Designing a nanobody against a Babesia selenoprotein F/M domain-containing protein

How can one binder satisfy a surface that is both oily and charged? This largely helical site, on a selenoprotein F/M domain-containing protein from Babesia, mixes hydrophobic side chains with arginines and carboxylates. Covering the former is generally favorable, but burying a charge without a partner is costly.

The target sequence, possibly one domain of the protein: MRSNAAKRIDRMLTFRPMPLNQLKKIEVTYARNNECVSDFVRDLVPLMAYGNKHIVFRTKTVEAEEEEYCALSLNSGSNTTLNLKLYRYPLQILQRILDIAGTEAEDTRNS

The starting nanobody: QVQLQESGGGLVQPGGSLRLSCAASGTPISLLAMGWYRQAPGKERELVASINLLDVTEYAESVEGRFTISRDNVKNTLYLQMNSLKPEDTAMYYCRDRLYNSWGQGTQVTVSS

A model of the two together, with the target as the first chain:
Amino acid sequence: MRSNAAKRIDRMLTFRPMPLNQLKKIEVTYARNNECVSDFVRDLVPLMAYGNKHIVFRTKTVEAEEEEYCALSLNSGSNTTLNLKLYRYPLQILQRILDIAGTEAEDTRNS
Amino acid sequence: QVQLQESGGGLVQPGGSLRLSCAASGTPISLLAMGWYRQAPGKERELVASINLLDVTEYAESVEGRFTISRDNVKNTLYLQMNSLKPEDTAMYYCRDRLYNSWGQGTQVTVSS
């Protein structure tokens, strides 16, 4: 059986446009030799941008010794930064973005 | 997880044709960003052709006009139609899905005079 996270990814990949209404800006800074992030930028960013004209996308390549990060700015004013050296394949990055800015938000408050 | 298995390689004369197949399981192929890669002896693995989730295709300059990537969503199979084959096309050909970074085991294509 596929996990609930994998089923959510499949569902989100079928939407046109992908429901990213809470996302204002995404900045991706990565090394060209980081194949995971390069594939994310090549294959998933265009899908995220399709029909989502409200989102500002910025991409920048850097040398491998520099920090690689994805900065997410939400309409709420919240900002989150992902360490792009931690991911093994592009869908992990998309999964993380959806956890932060997707319509299926998780309540992470400790109570 | 995605599992990929290539087939259709073999020995062919220059000018000939082959069709490679890549059977995918675990995820519908329409939800993947797939491509064919090749590696000749002593060379780096290189992209040959790709097709993304929006059906946008890209080809290496060396194969454009001769090779065609396509997929069959019913059979969940990716294809590479290779026409006008040249000795320079000799390589191990791999199917890959970039979204899960899954690779097949490869199929050998040998073009010899």

Structures and binding outcomes alike are computed by a prediction model, and none is measured at the bench. Numbering runs sequentially along each chain and follows no antibody scheme. Every edit is made to the binder, and each variant is compared with its parent, the best design so far.

Problem: In CDR3, L99 rests against target L44 and L91 and shares a backbone hydrogen bond with L91. What does L99W do?

Solution: It brings a large predicted loss. The model cannot place the variant reliably, so we can only suspect that the indole is too bulky.

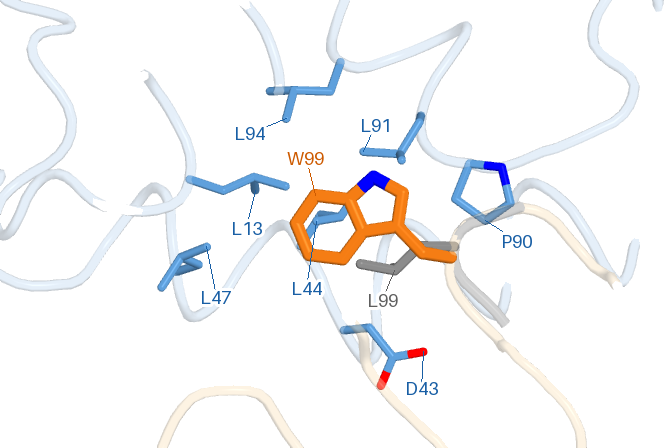
L99W is overlaid on the parent's pose near target L44, P90 and L91, with the old side chain gray, the new one orange and target residues blue. Throughout, dashed lines are the polar contacts of just the one model drawn; only those that persist from model to model count as bonds in the text.

Problem: S50 in CDR2 hydrogen-bonds to target R42. How does S50E fare?

Solution: It scores far below the parent. A salt bridge might seem plausible, but no dependable pose emerges to explain the result.

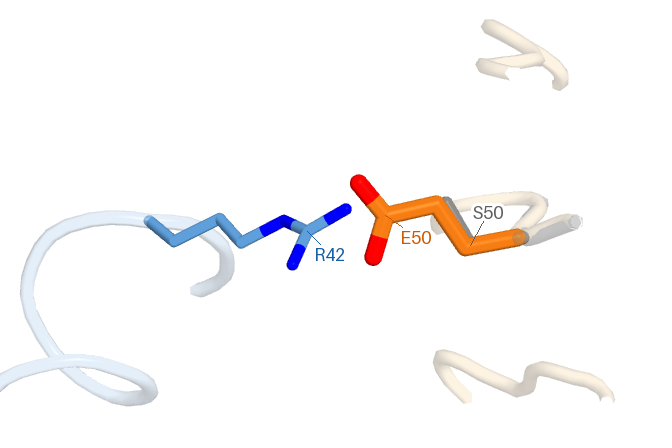
S50E is overlaid on the parent's pose beside target R42.

Problem: L31 in CDR1 lies against target D10 and L13. What follows from L31M?

Solution: The variant is much less likely to bind, by the model. Its placement is uncertain; perhaps flexible methionine gains nothing from these particular neighbors.

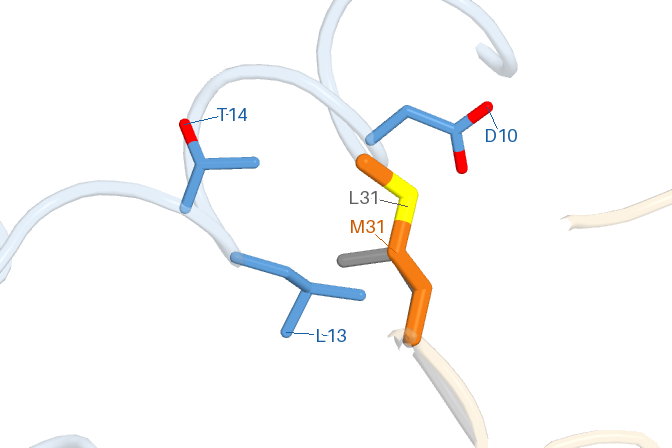
L31M is overlaid on the parent's pose near target D10, L13 and T14.

Problem: A33 in CDR1 contacts target D43, while L53 in CDR2 grazes target L13, R16 and L47. What about A33T/L53V?

Solution: The pair is far inferior by the score. Both new side chains branch near the backbone and may fit awkwardly, but there is no reliable pose, and neither edit can be blamed alone.

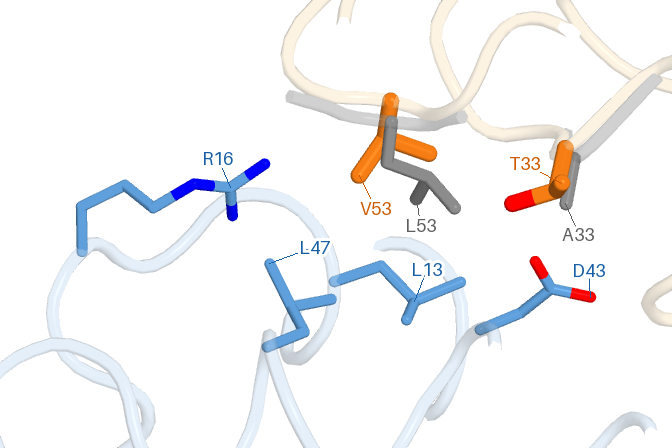
A33T/L53V is overlaid on the parent's pose near target L13, R16, D43 and L47.

Problem: In CDR3, L99 meets target L44 and L91, and Y100 leans on target Y89 and L91. What happens with L99M/Y100L?

Solution: A large predicted loss follows, with no settled binding geometry. Both positions stay hydrophobic, so oiliness alone seems insufficient.

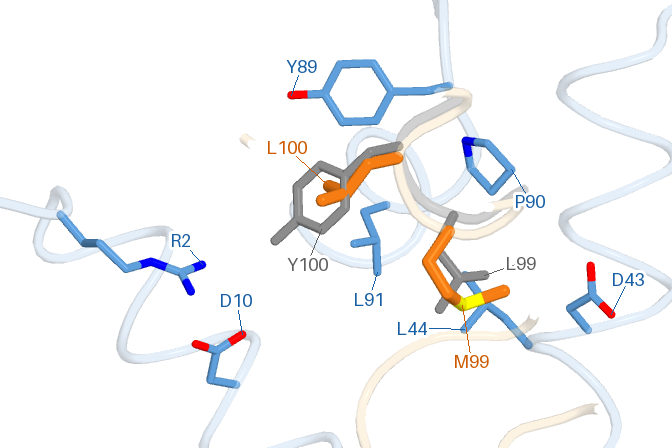
L99M/Y100L is overlaid on the parent's pose near target L44, Y89 and L91.

Problem: The backbone of G26 in CDR1 hydrogen-bonds to target R2, and binder L53 lightly touches target L13, R16 and L47. How does G26A/L53F compare?

Solution: It scores far below the parent and cannot be positioned with confidence. Lost glycine flexibility or added aromatic bulk could be responsible.

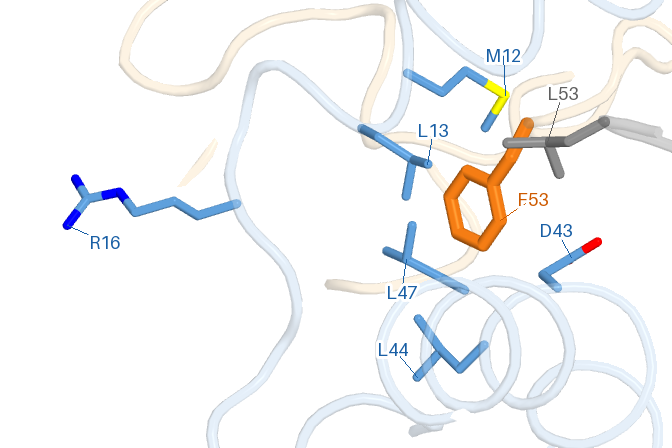
L53F is shown with target M12, L13, R16 and L47.

Problem: In CDR1, T27 hydrogen-bonds to target R2, and L31 contacts target D10 and L13. What does T27K/L31I do?

Solution: It is predicted to destabilize the complex greatly. Lysine might repel the arginine, or isoleucine might fit poorly, but no trustworthy pose decides the matter.

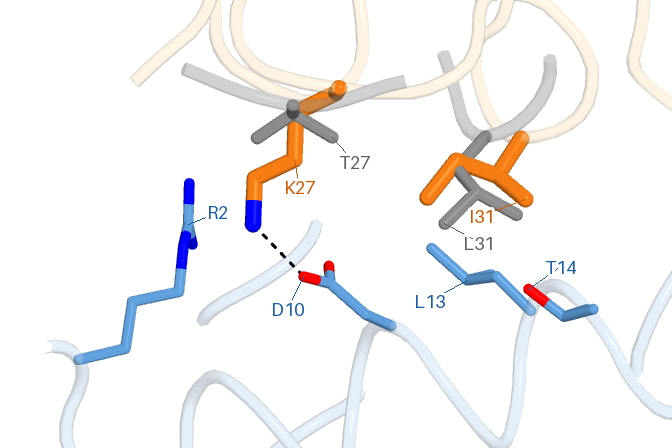
T27K/L31I is shown with target R2, D10, L13 and T14.

Problem: The ring of binder Y100 lies against target Y89 and L91. What comes of Y100S?

Solution: The predicted gain is large, and this variant becomes the parent. Serine only brushes those residues, and the binder shifts. Its T27 now meets target F15, L31 meets target M12, and the S30 backbone hydrogen-bonds to target R8. Binder G26, L31 and A33 lose their respective contacts with target R2, D10 and D43. Removing the ring probably lets CDR1 settle onto a better hydrophobic patch.

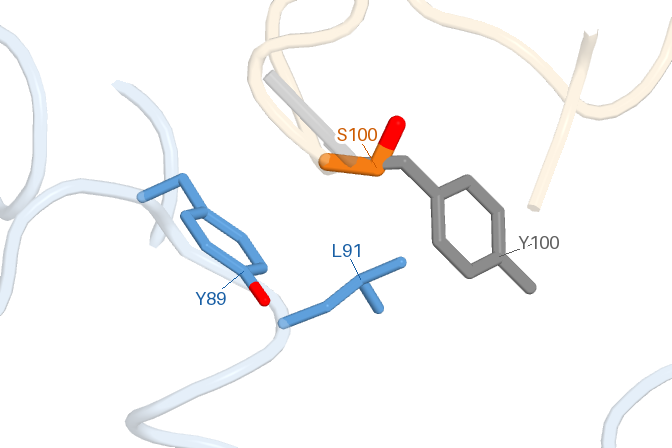
Y100S is shown near target Y89 and L91, with the old binder overlaid on the new pose.

Problem: Binder L53 now sits against target M12 and D43, with a backbone hydrogen bond to target R8. What does L53R change?

Solution: The variant is far inferior by the score. Arginine lies against target F15 and L47 instead, and CDR1 loses its new contacts with target R8, M12 and F15. The long, charged side chain seems to disrupt that patch.

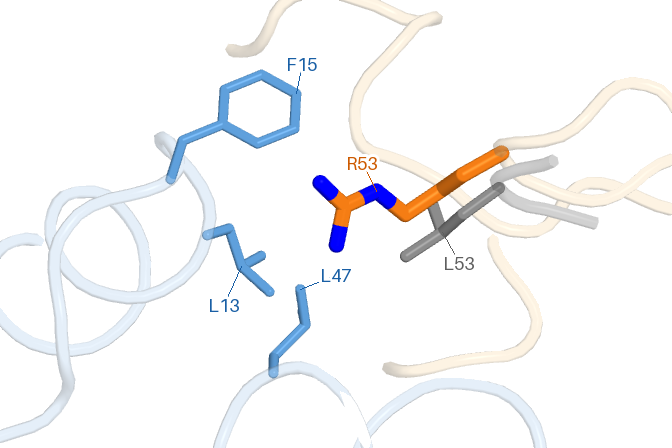
L53R is shown near target L13, F15 and L47, with the old binder overlaid on the new pose.

Problem: V56 in CDR2 has no consistent contact with the target. Does V56I matter?

Solution: Predicted binding is essentially unchanged, and the parent stays. Isoleucine finds no lasting partner either, which probably explains the indifference.

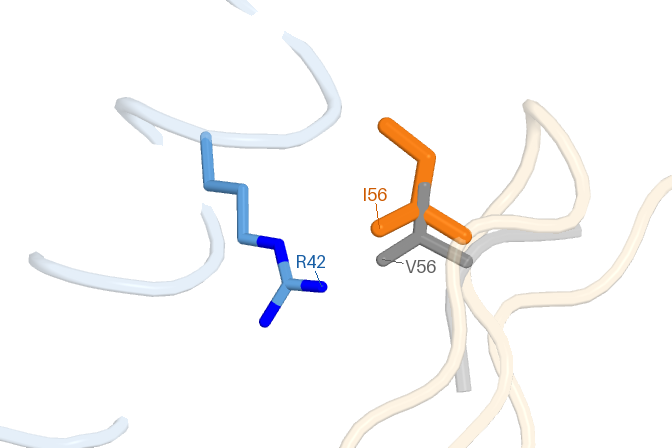
V56I is shown with target R42.

Problem: E58 in CDR2 grazes target R42, and binder S100 brushes target Y89 and L91. How does E58D/S100Y fare?

Solution: It is much less likely to bind, by the model. Aspartate makes no stable contact, while tyrosine touches target L91 and hydrogen-bonds to target R2 and D10. The binder shifts, regaining some starting contacts and losing those of CDR1 with target R8, M12 and F15. This reversal suggests tyrosine as the cause, although E58D may contribute.

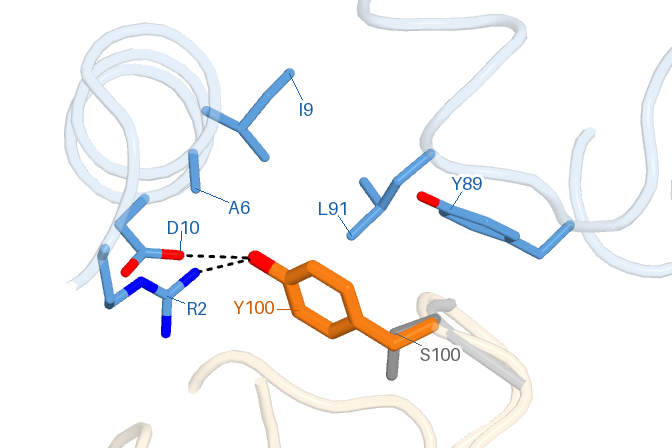
S100Y is shown near target R2, D10 and L91, with the old binder overlaid on the new pose.

Problem: Binder L31 now rests on target M12 and F15, and N101 in CDR3 on target Y89. What about L31M/N101G?

Solution: The pair scores above the parent and is carried forward. Methionine keeps both neighbors and adds target R11, glycine scarcely reaches target Y89, and binder S30 loses its bond to target R8. L31M alone was a predicted loss earlier, so either the shifted pose suits methionine or glycine supplies the benefit, or both.

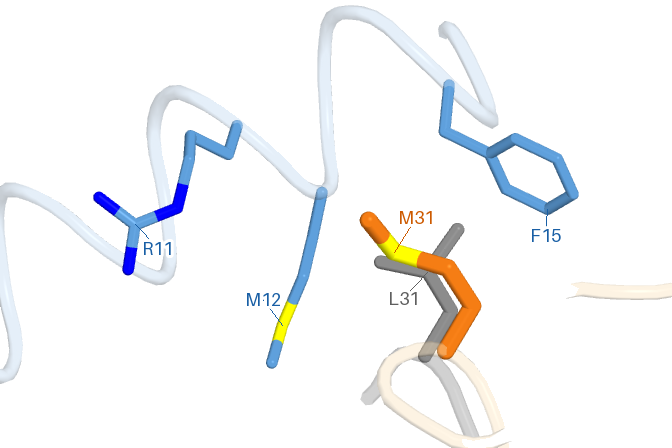
L31M is shown with target R11, M12 and F15.

Problem: Binder S100 still only skims target Y89 and L91. What does S100H do?

Solution: It is predicted to destabilize the complex severely, leaving no reliable pose. Together with the tyrosine results, this suggests that rings are unwelcome here.

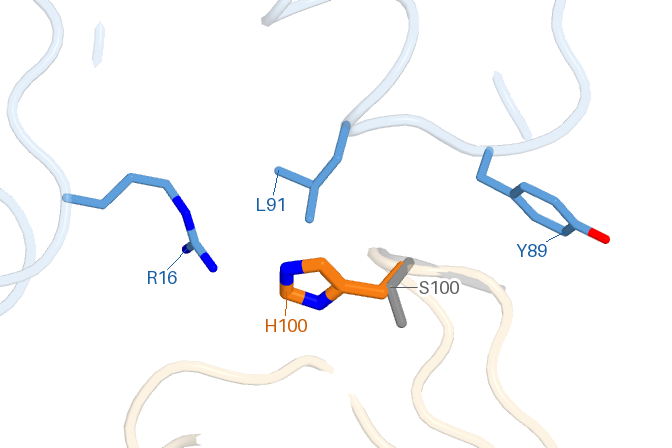
S100H is overlaid on the parent's pose near target R16, Y89 and L91.

Problem: In this parent, E58 forms a salt bridge with target R42. What follows from the charge reversal E58R?

Solution: The variant scores about level with the parent, which is retained. Two positive charges now sit close together, while binder S30 regains its backbone bond to target R8. That bond may compensate, or the salt bridge may be worth little.

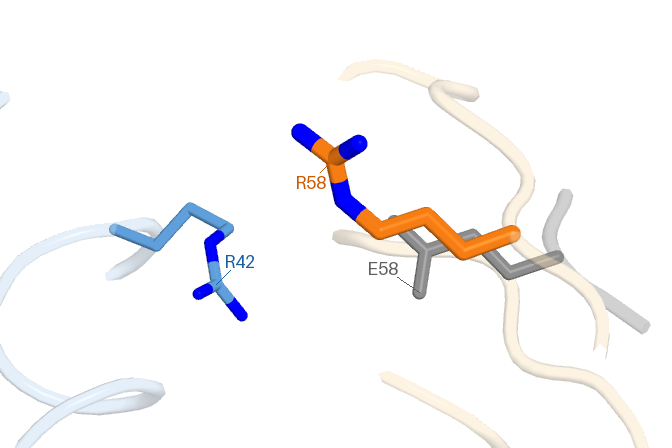
E58R is shown with target R42.

Problem: N52 in CDR2 hydrogen-bonds to target D43. R98 in CDR3 lies against target E35 and forms salt bridges with it and target D39. How does N52S/R98K compare?

Solution: It is superior by the score and becomes the parent. Serine trades the hydrogen bond for contact with target R42, while lysine keeps both salt bridges and lies along target D39. The smaller side chains may fit this charged stretch better, but their contributions cannot be separated.

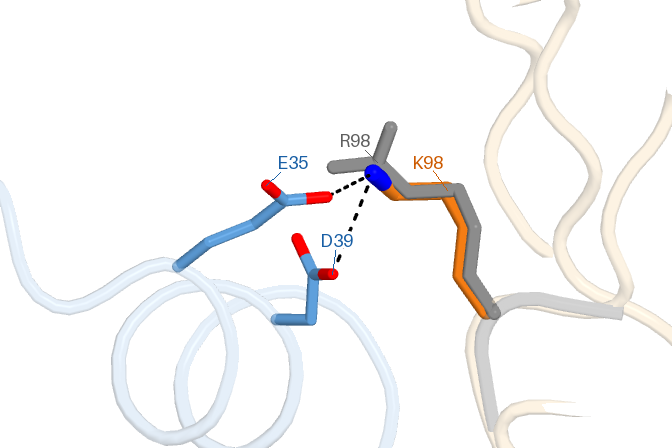
R98K is shown with target E35 and D39.

Problem: Binder L99 nestles among target L44, P90 and L91, keeping its backbone bond to L91. What happens with L99Y?

Solution: The predicted loss is large. Tyrosine moves to target E35, C36, D39, R88, Y89 and P90, hydrogen-bonding to D39 and giving up the backbone bond. The binder shifts, and CDR1 exchanges contacts with target M12 and F15 for Y89. As with tryptophan, the ring probably does not fit where leucine does.

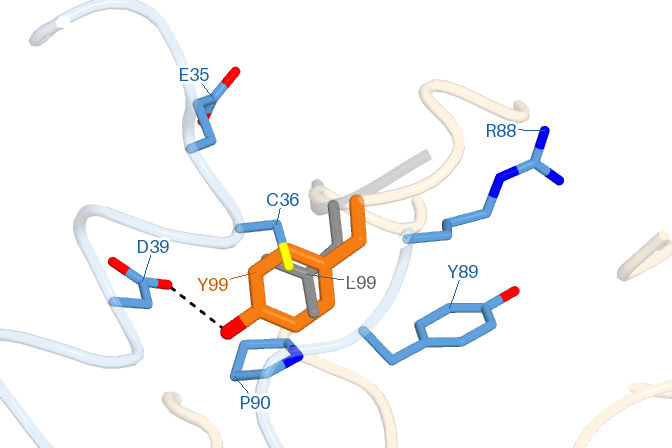
L99Y is shown near target E35, D39, Y89 and P90, with the old binder overlaid on the new pose.

The best design carries L31M/N52S/R98K/Y100S/N101G. It scores far above the start, and its interface is predicted with confidence.

Its sequence: QVQLQESGGGLVQPGGSLRLSCAASGTPISMLAMGWYRQAPGKERELVASISLLDVTEYAESVEGRFTISRDNVKNTLYLQMNSLKPEDTAMYYCRDKLSGSWGQGTQVTVSS

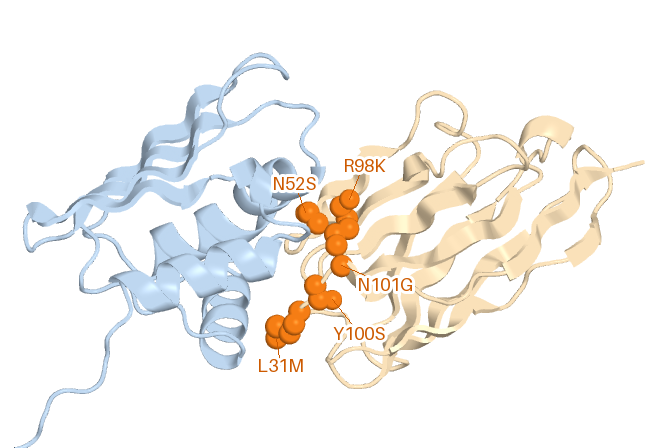
The final complex is shown with the target pale blue, the binder pale orange and side chains that differ from the start as orange spheres.

What, then, does this target want? The predictions favor leucine at binder position 99, fitted among target L44, P90 and L91 with a backbone hydrogen bond. They also favor covering target M12 and F15, here through binder T27, P28, M31, L53 and L54, although methionine at 31 is supported only in the shifted pose and alongside G101. Positive side chains at binder 96 and 98 answer the acidic patch of target E35 and D39, with K98 favored in company with S52. Binder Y37 hydrogen-bonds to target E35, and binder D55 pairs with target R8, though neither was varied.

The clearest predicted preference is for a small residue, serine, at binder 100. The model disfavors rings at 99 or 100, arginine at 53 and, in the starting pose, glutamate at 50, while V56I and E58R make little difference. A side chain that hardly touches the target can be the favored one, apparently because it lets the rest of the binder sit well.